# Swapping side chains on a minibinder for an ABM domain-containing protein

The target was an ABM domain-containing protein from Streptomycetaceae.

Target sequence: MLRTVLEMRVHEGREDEFRATWLETARAAALLPGCAGQTLLRDPHDPHLHLIMADWADRASLEAFRNSPQRAELSARLETFRASARRRVLETVAHIPARPTEER

Starting minibinder: SSDDDEEFIEAFLGDFEFDSAILLKRAKRLSPEDFRRFRRLRRRIKRLMREVARSELSRAEKEDLLNYLSNQLRRFAQRLLREQERRRRQ

Predicted starting complex, target first:
Amino acid sequence: MLRTVLEMRVHEGREDEFRATWLETARAAALLPGCAGQTLLRDPHDPHLHLIMADWADRASLEAFRNSPQRAELSARLETFRASARRRVLETVAHIPARPTEER
Amino acid sequence: SSDDDEEFIEAFLGDFEFDSAILLKRAKRLSPEDFRRFRRLRRRIKRLMREVARSELSRAEKEDLLNYLSNQLRRFAQRLLREQERRRRQ
């Protein structure tokens, strides 16, 4: 499993609009095969600093996203908010899930 | 082996090509002179990224430099767009 991390600084005064735009556009990407979720984080002490984290089942799923119209729309909608960005791709080497709900 | 490193670098270069094309669309709203300046910088940054990719630097060093170069183009576009906006207000 891979985790993509996009660290970005959002232009001053545009943080609320950015978050709303991300919510509008990221849902479609989260439905792609092999996407295990997307999360938007903000530093509570630096409101310009945000992180977008996404989990991918494998490299093929991540590449499919990169070549998708969903990625194209997300990138196009978000670029106007980005003062700067830094991308990383990390490998998930361990994960401890929350306690599962008991099943019959 | 460094197969995962090469895939990261290839993916980064593809992402930059895509993202900088978005910036290029926005730059078309600039004066013809400023648009030519942006296109020239974009070409130079693409060339530098390829040199970084082929270098003997570690993956971490390549990642740092590639991200730095990507942001240089972004900042240049933002500077030109801010200057255009300021001139319209005068």
């Amino acid at each position: 499993m891979l985790r993509t991390v996009l660290e970005m600084r959002v232009h001053e005064g545009r943080e609320d609009e950015f978050r709303a735009t991300w919510l509008e556009t990221a849902r479609a990407a989260a439905l792609l095969p092999g996407c295990a979720g997307q999360t938007l984080l903000r530093d509570p002490h630096d409101p310009h600093l945000h992180l977008i984290m996404a989990d991918w089942a494998d490299r093929a799923s991540l590449e499919a996203f990169r070549n998708s119209p969903q990625r194209a729309e997300l990138s196009a909608r978000l670029e106007t908010f980005r003062a700067s960005a830094r991308r990383r791709v990390l490998e998930t080497v361990a994960h401890i899930p929350a306690r599962p709900t008991e099943e019959r | 082996s460094s197969d995962d490193d090469e895939e990261f670098i290839e993916a980064f270069l593809g992402d930059f090509e895509f993202d900088s094309a978005i910036l290029l669309k926005r730059a078309k709203r600039l004066s013809p002179e400023d648009f030519r300046r942006f296109r020239r910088l974009r070409r130079r940054i693409k060339r530098l990224m390829r040199e970084v990719a082929r270098s003997e630097l570690s993956r971490a060093e390549k990642e740092d430099l590639l991200n730095y170069l990507s942001n240089q183009l972004r900042r240049f576009a933002q500077r030109l767009l801010r200057e255009q906006e300021r001139r319209r207000r005068q």

Every structure and outcome here came from computer predictions, and none was measured.

## R26->N + E63->D

The first candidate left predicted affinity about the same. In binder helix 1, R26 had rested against target T80, while N26 only grazed target E79. In helix 3, shortening E63 kept its charge but loosened its contact with target R88. The starting design remained the incumbent, the best so far.

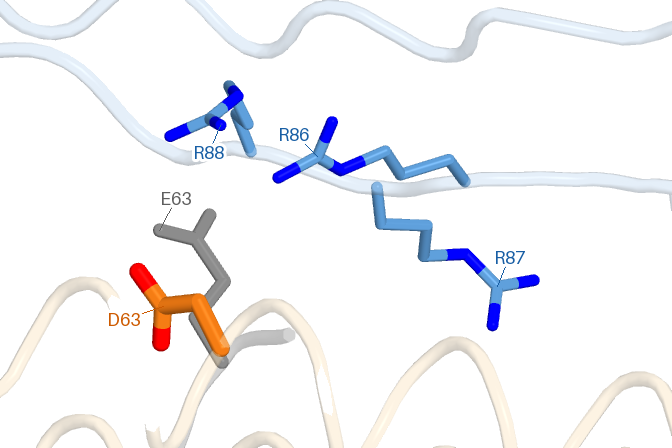
E63->D beside target R86, R87 and R88, with the old side chain gray, the new one orange and target residues blue. The close-ups each come from a single predicted structure, whose polar contacts are dashed; some don't hold up in repeat predictions, and the text doesn't count them.

## R75->A

Trimming this arginine made no appreciable predicted difference. From helix 3 it had only brushed target A83 and S84, so alanine, which made no lasting contact, apparently gave up little.

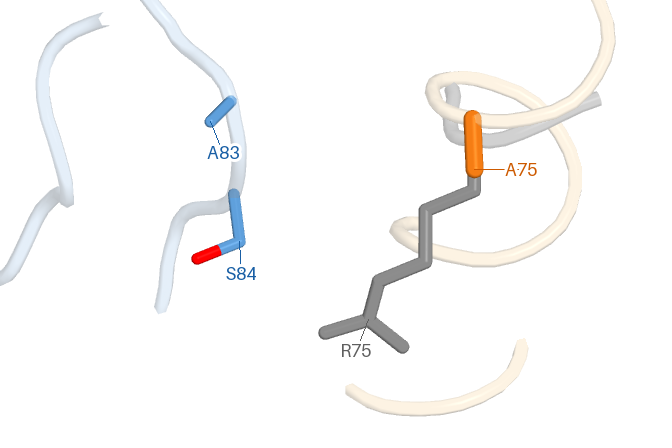
R75->A near target A83 and S84.

## I22->H

This swap was expected to reduce affinity. On helix 1, I22 had nestled against target S75, A76 and E79, whereas histidine kept only A76. A polar ring probably fitted this stretch of target helix less well than a branched hydrocarbon.

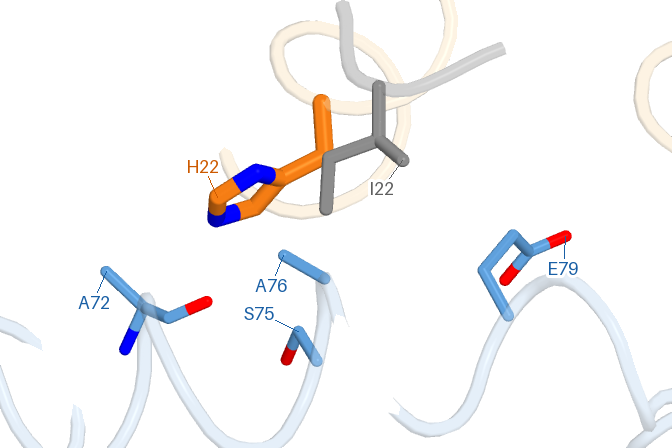
I22->H with target A72, S75, A76 and E79.

## E63->K

Reversing this charge brought a large predicted loss. Binder E63 had lain against target R88, and with lysine the binder could not be placed reliably. Repulsion from the target strand bearing R86, R87 and R88 was a plausible cause.

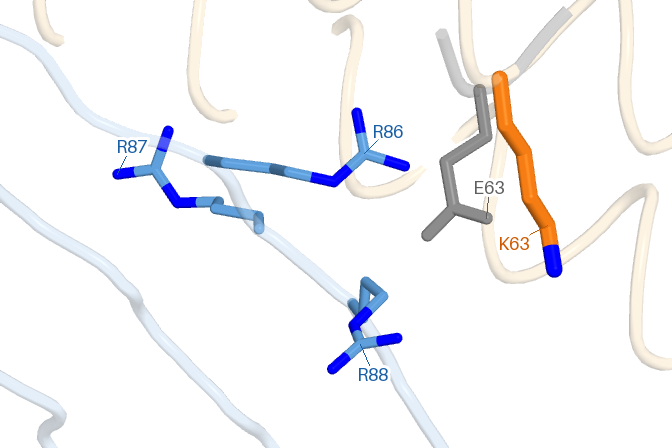
E63->K laid onto the incumbent's pose, beside target R86, R87 and R88.

## E7->I + R74->N

Together these swaps gave a predicted loss. They removed the salt bridges from binder E7 in helix 1 to target R59, and from binder R74 in helix 3 to target E79. The new binding arrangement was uncertain, and either swap could have been responsible.

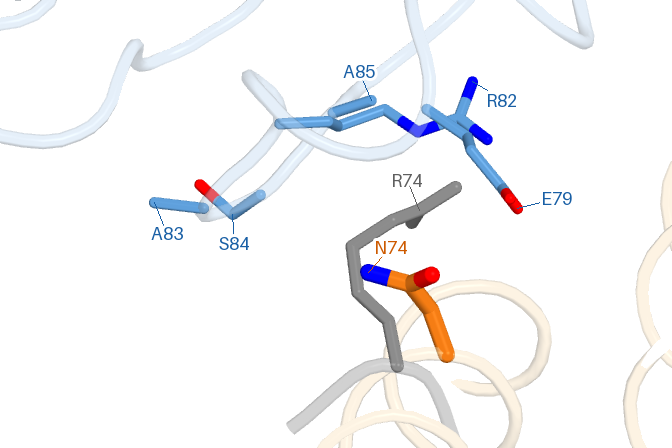
R74->N near target E79 and R82 through A85.

## R59->W + R74->L

This candidate was expected to reduce affinity. The binder's R59, in helix 3, had hydrogen-bonded to the backbone of target V89, while its R74 had paired with target E79. Hydrophobic replacements probably served these polar partners poorly, though no dependable pose emerged to show it.

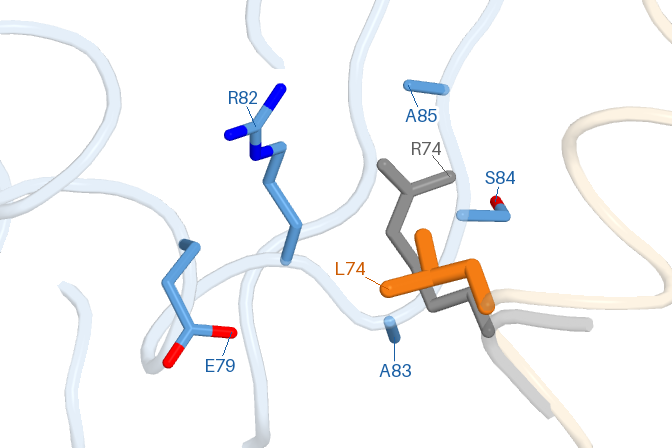
R74->L alongside target E79 and R82 through A85.

## I22->F + R74->N

Here the predicted loss was large, and the binder's placement was unresolved. Asparagine gave up the salt bridge to target E79, and phenylalanine may have been too bulky for the spot I22 had filled against target S75, A76 and E79. Their shares could not be separated.

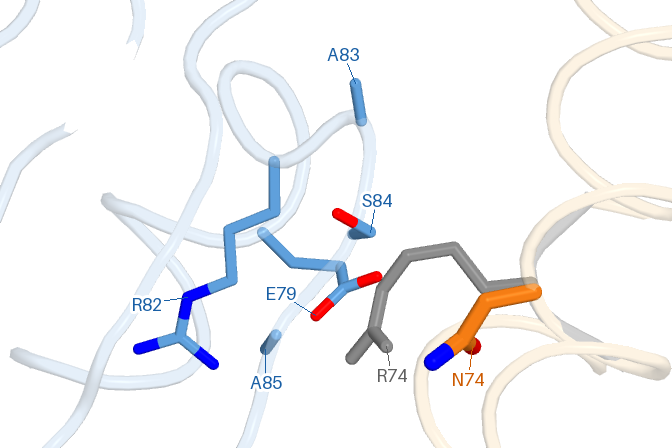
R74->N overlaid on the incumbent's pose, with target E79 and R82 through A85.

## E63->R + D64->I

These swaps were expected to reduce affinity sharply. Binder E63 had contacted target R88, and binder D64 had formed a salt bridge with target R86. No trustworthy pose remained, plausibly because helix 3 had shed neighboring acids and now presented a positive charge to an arginine-rich strand.

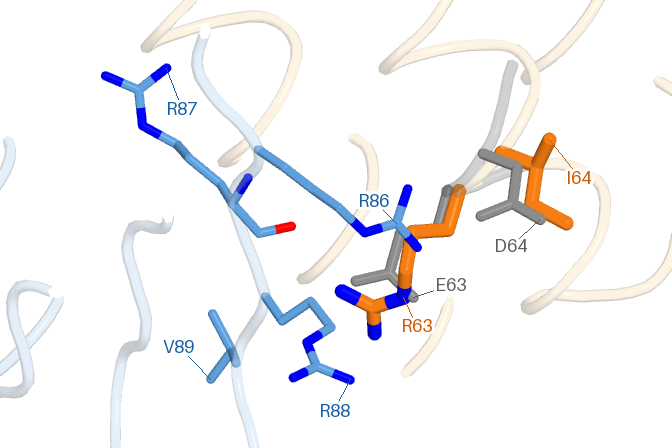
E63->R + D64->I laid onto the incumbent's pose, beside target R86 through V89.

## R59->Y + N71->Q

Predicted affinity held about level. Tyrosine lost the hydrogen bond to target V89. Further along helix 3, Q71 preserved asparagine's contacts with target S84 and the A85 backbone, adding a hydrogen bond to the A83 backbone. Binder F8 also settled against target L2 and R59. These changes may have cancelled out, and the incumbent stayed.

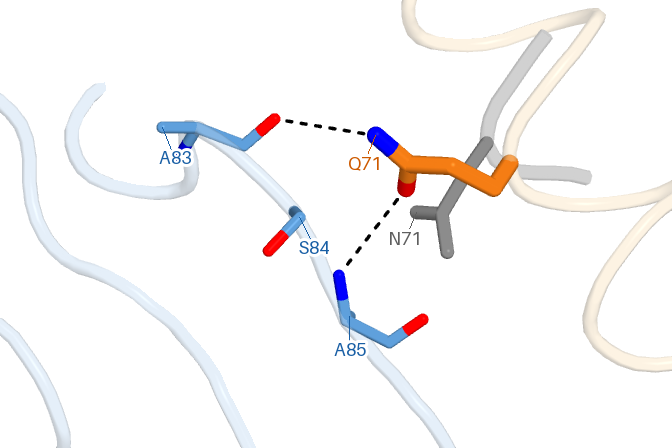
N71->Q with target A83, S84 and A85.

## R74->I

On its own, this swap produced a predicted loss. Binder R74 had bridged to target E79 and leaned on target R82 despite their like charges. Isoleucine left the pose in doubt, as had every candidate lacking R74, suggesting that arginine's reach and charge mattered here.

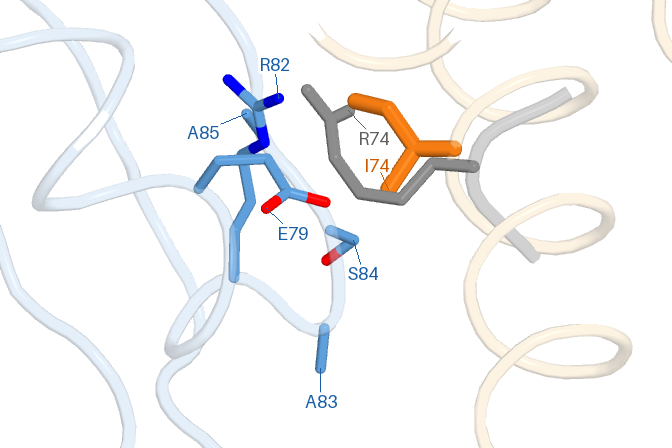
R74->I near target E79 and R82 through A85.

## D19->I

Replacing this acid was expected to reduce affinity. From helix 1, D19 had formed salt bridges with target R71 and R87. Isoleucine could offset neither charge, which may explain why the binder had no well-defined placement.

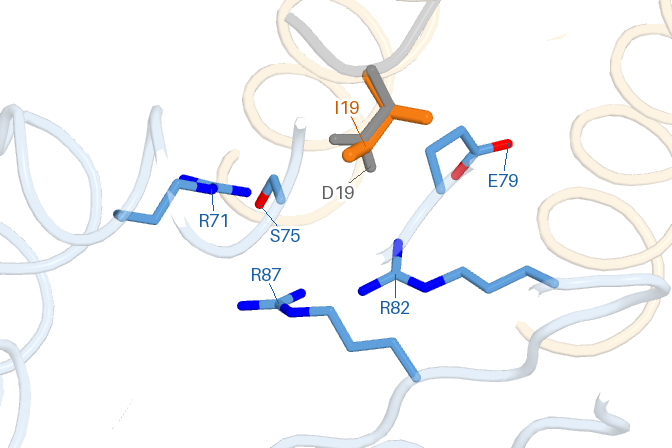
D19->I among target R71, S75, E79, R82 and R87.

## E7->Q + R75->I

The prediction was essentially unchanged, so neither swap was kept. Q7 still lay against target R59, with a hydrogen bond replacing the salt bridge, and I75 just skimmed target A83. Elsewhere, binder D15 gained packing against target R66, while binder D4 approached the like-charged target E91. A charge at binder position 7 seemed dispensable.

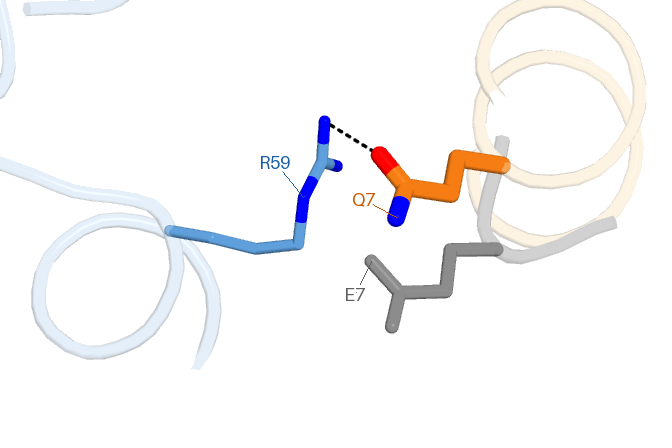
E7->Q beside target R59.

## E63->A

A predicted loss followed this truncation. Alanine gave up the contact with target R88 and only glanced off target R86. Aspartate had been tolerated here, and candidates with positive residues had suffered large losses, so the position appeared to prefer negative charge.

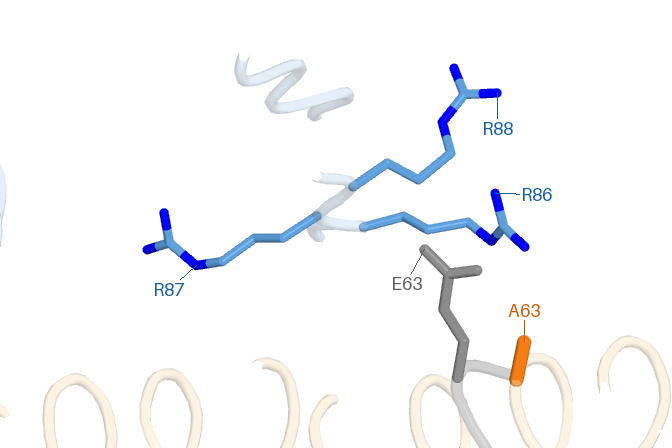
E63->A with target R86, R87 and R88.

## A77->L

This swap yielded a predicted gain, and the candidate became the incumbent. Neither residue at this helix 3 position consistently touched the target, so contacts did not explain the result. Leucine might have improved packing within the binder.

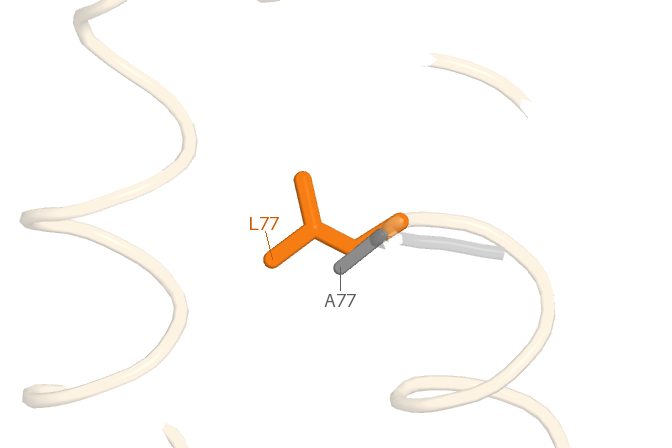
A77->L, with no target residue close enough to draw.

## K46->A + N67->T

Added to L77, this pair was expected to enhance affinity and was carried forward. Position 46, in helix 2, stayed off the interface. In helix 3, T67 remained against target R86 but lost asparagine's hydrogen bond to the target R87 backbone.

Binder A11 gained a backbone hydrogen bond to target R66, while the salt bridges from binder E7 and D19 to target R59 and R71, respectively, disappeared. These mixed changes offered no clear explanation, and neither swap could take sole credit.

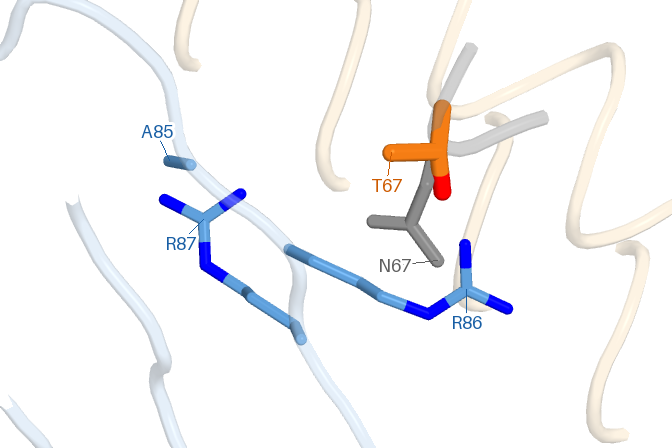
N67->T beside target A85, R86 and R87.

## L23->F

A predicted gain made this candidate the new incumbent. Like leucine, F23 in helix 1 pressed against target E79, and now binder R26 did too. The broader ring may have fitted more snugly along the glutamate's hydrocarbon stem.

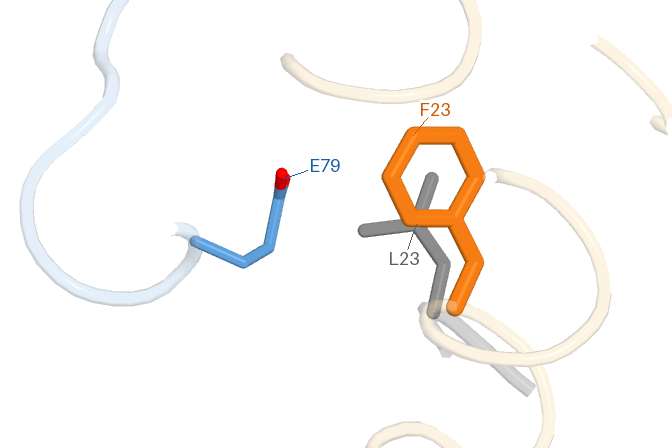
L23->F next to target E79.

## F23->H + R26->K

The result was a predicted loss, so F23 and R26 stayed. Both new residues still contacted target E79, with H23 hydrogen-bonding to it, and K26 exchanged packing on target T80 for a hydrogen bond. Surface hydrogen bonds compete with water, and these perhaps offered less than the larger side chains had.

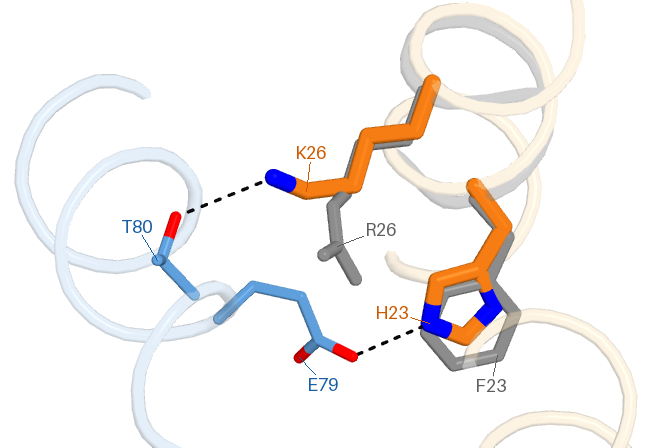
F23->H + R26->K with target E79 and T80.

## A11->E + Q78->T

These swaps were expected to enhance affinity, and both joined the incumbent. In helix 1, A11 had made only light contact with target R66. E11 formed salt bridges with target R59 and R66 and a backbone hydrogen bond to R66, although it sat near the like-charged target E63.

In helix 3, T78 lost glutamine's hydrogen bond to the target R82 backbone and brushed target H11, to which the binder's own R82 now hydrogen-bonded. The salt bridges were an appealing explanation, but E11 was never tested alone.

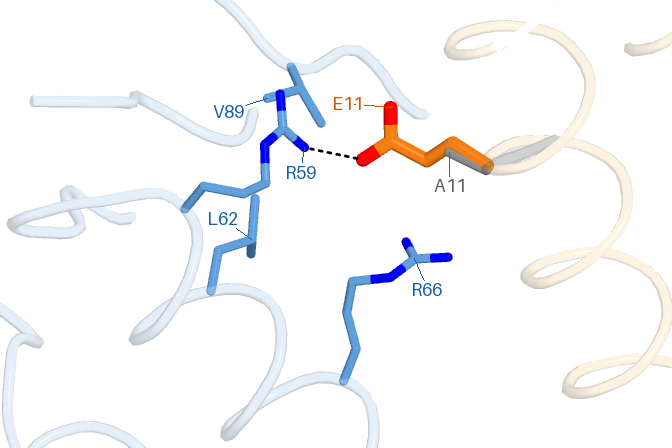
A11->E among target R59, L62, R66 and V89.

## A21->G + E61->R

This pair was roughly neutral in the prediction and was not retained. Neither position 21 in helix 1 nor position 61 in helix 3 engaged the target steadily, before or after. Binder E7 regained its salt bridge to target R59 without evident benefit.

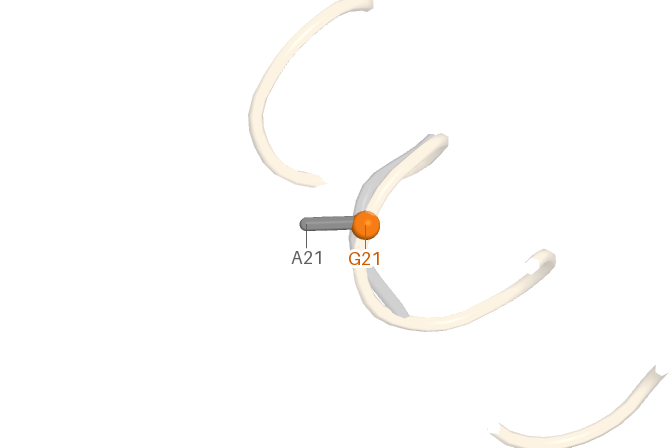
A21->G, with no target residue near enough to show.

## A11->E + K46->A + L23->F + N67->T + A77->L + Q78->T

The best design overall carried these swaps, with a large predicted gain over the start and a confidently modelled interface.

Final sequence: SSDDDEEFIEEFLGDFEFDSAIFLKRAKRLSPEDFRRFRRLRRRIARLMREVARSELSRAEKEDLLTYLSNQLRRFLTRLLREQERRRRQ

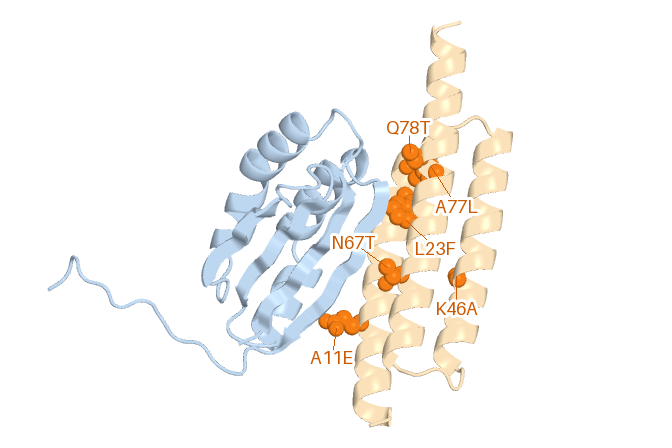
The whole final complex, with the target pale blue, the binder pale orange and side chains that differ from the start as orange spheres.

The predictions favored a binder that met this target's arginines with acids. On helix 1, E11 paired with target R59 and R66, D15 with target R66 and R71, and D19 with target R87. On helix 3, E63 and D64 both ended up paired with target R86.

They also favored hydrophobic packing from helix 1: F18, never varied, on target R71, A72 and S75, a branched I22 on target S75, A76 and E79, and an aromatic F23 on target E79. Binder R26 covered target E79 and T80, while binder R74 supplied a positive partner for E79. Along the target strand, binder T67 met R86, and an amide at binder position 71 hydrogen-bonded to the backbone. Leucine at binder position 77 helped without lasting target contact.

The changes to avoid, by these predictions, were alanine or a positive charge at binder position 63, removal of D19 or R74, a ring in place of I22, and trading F23 and R26 together for smaller hydrogen-bonding residues.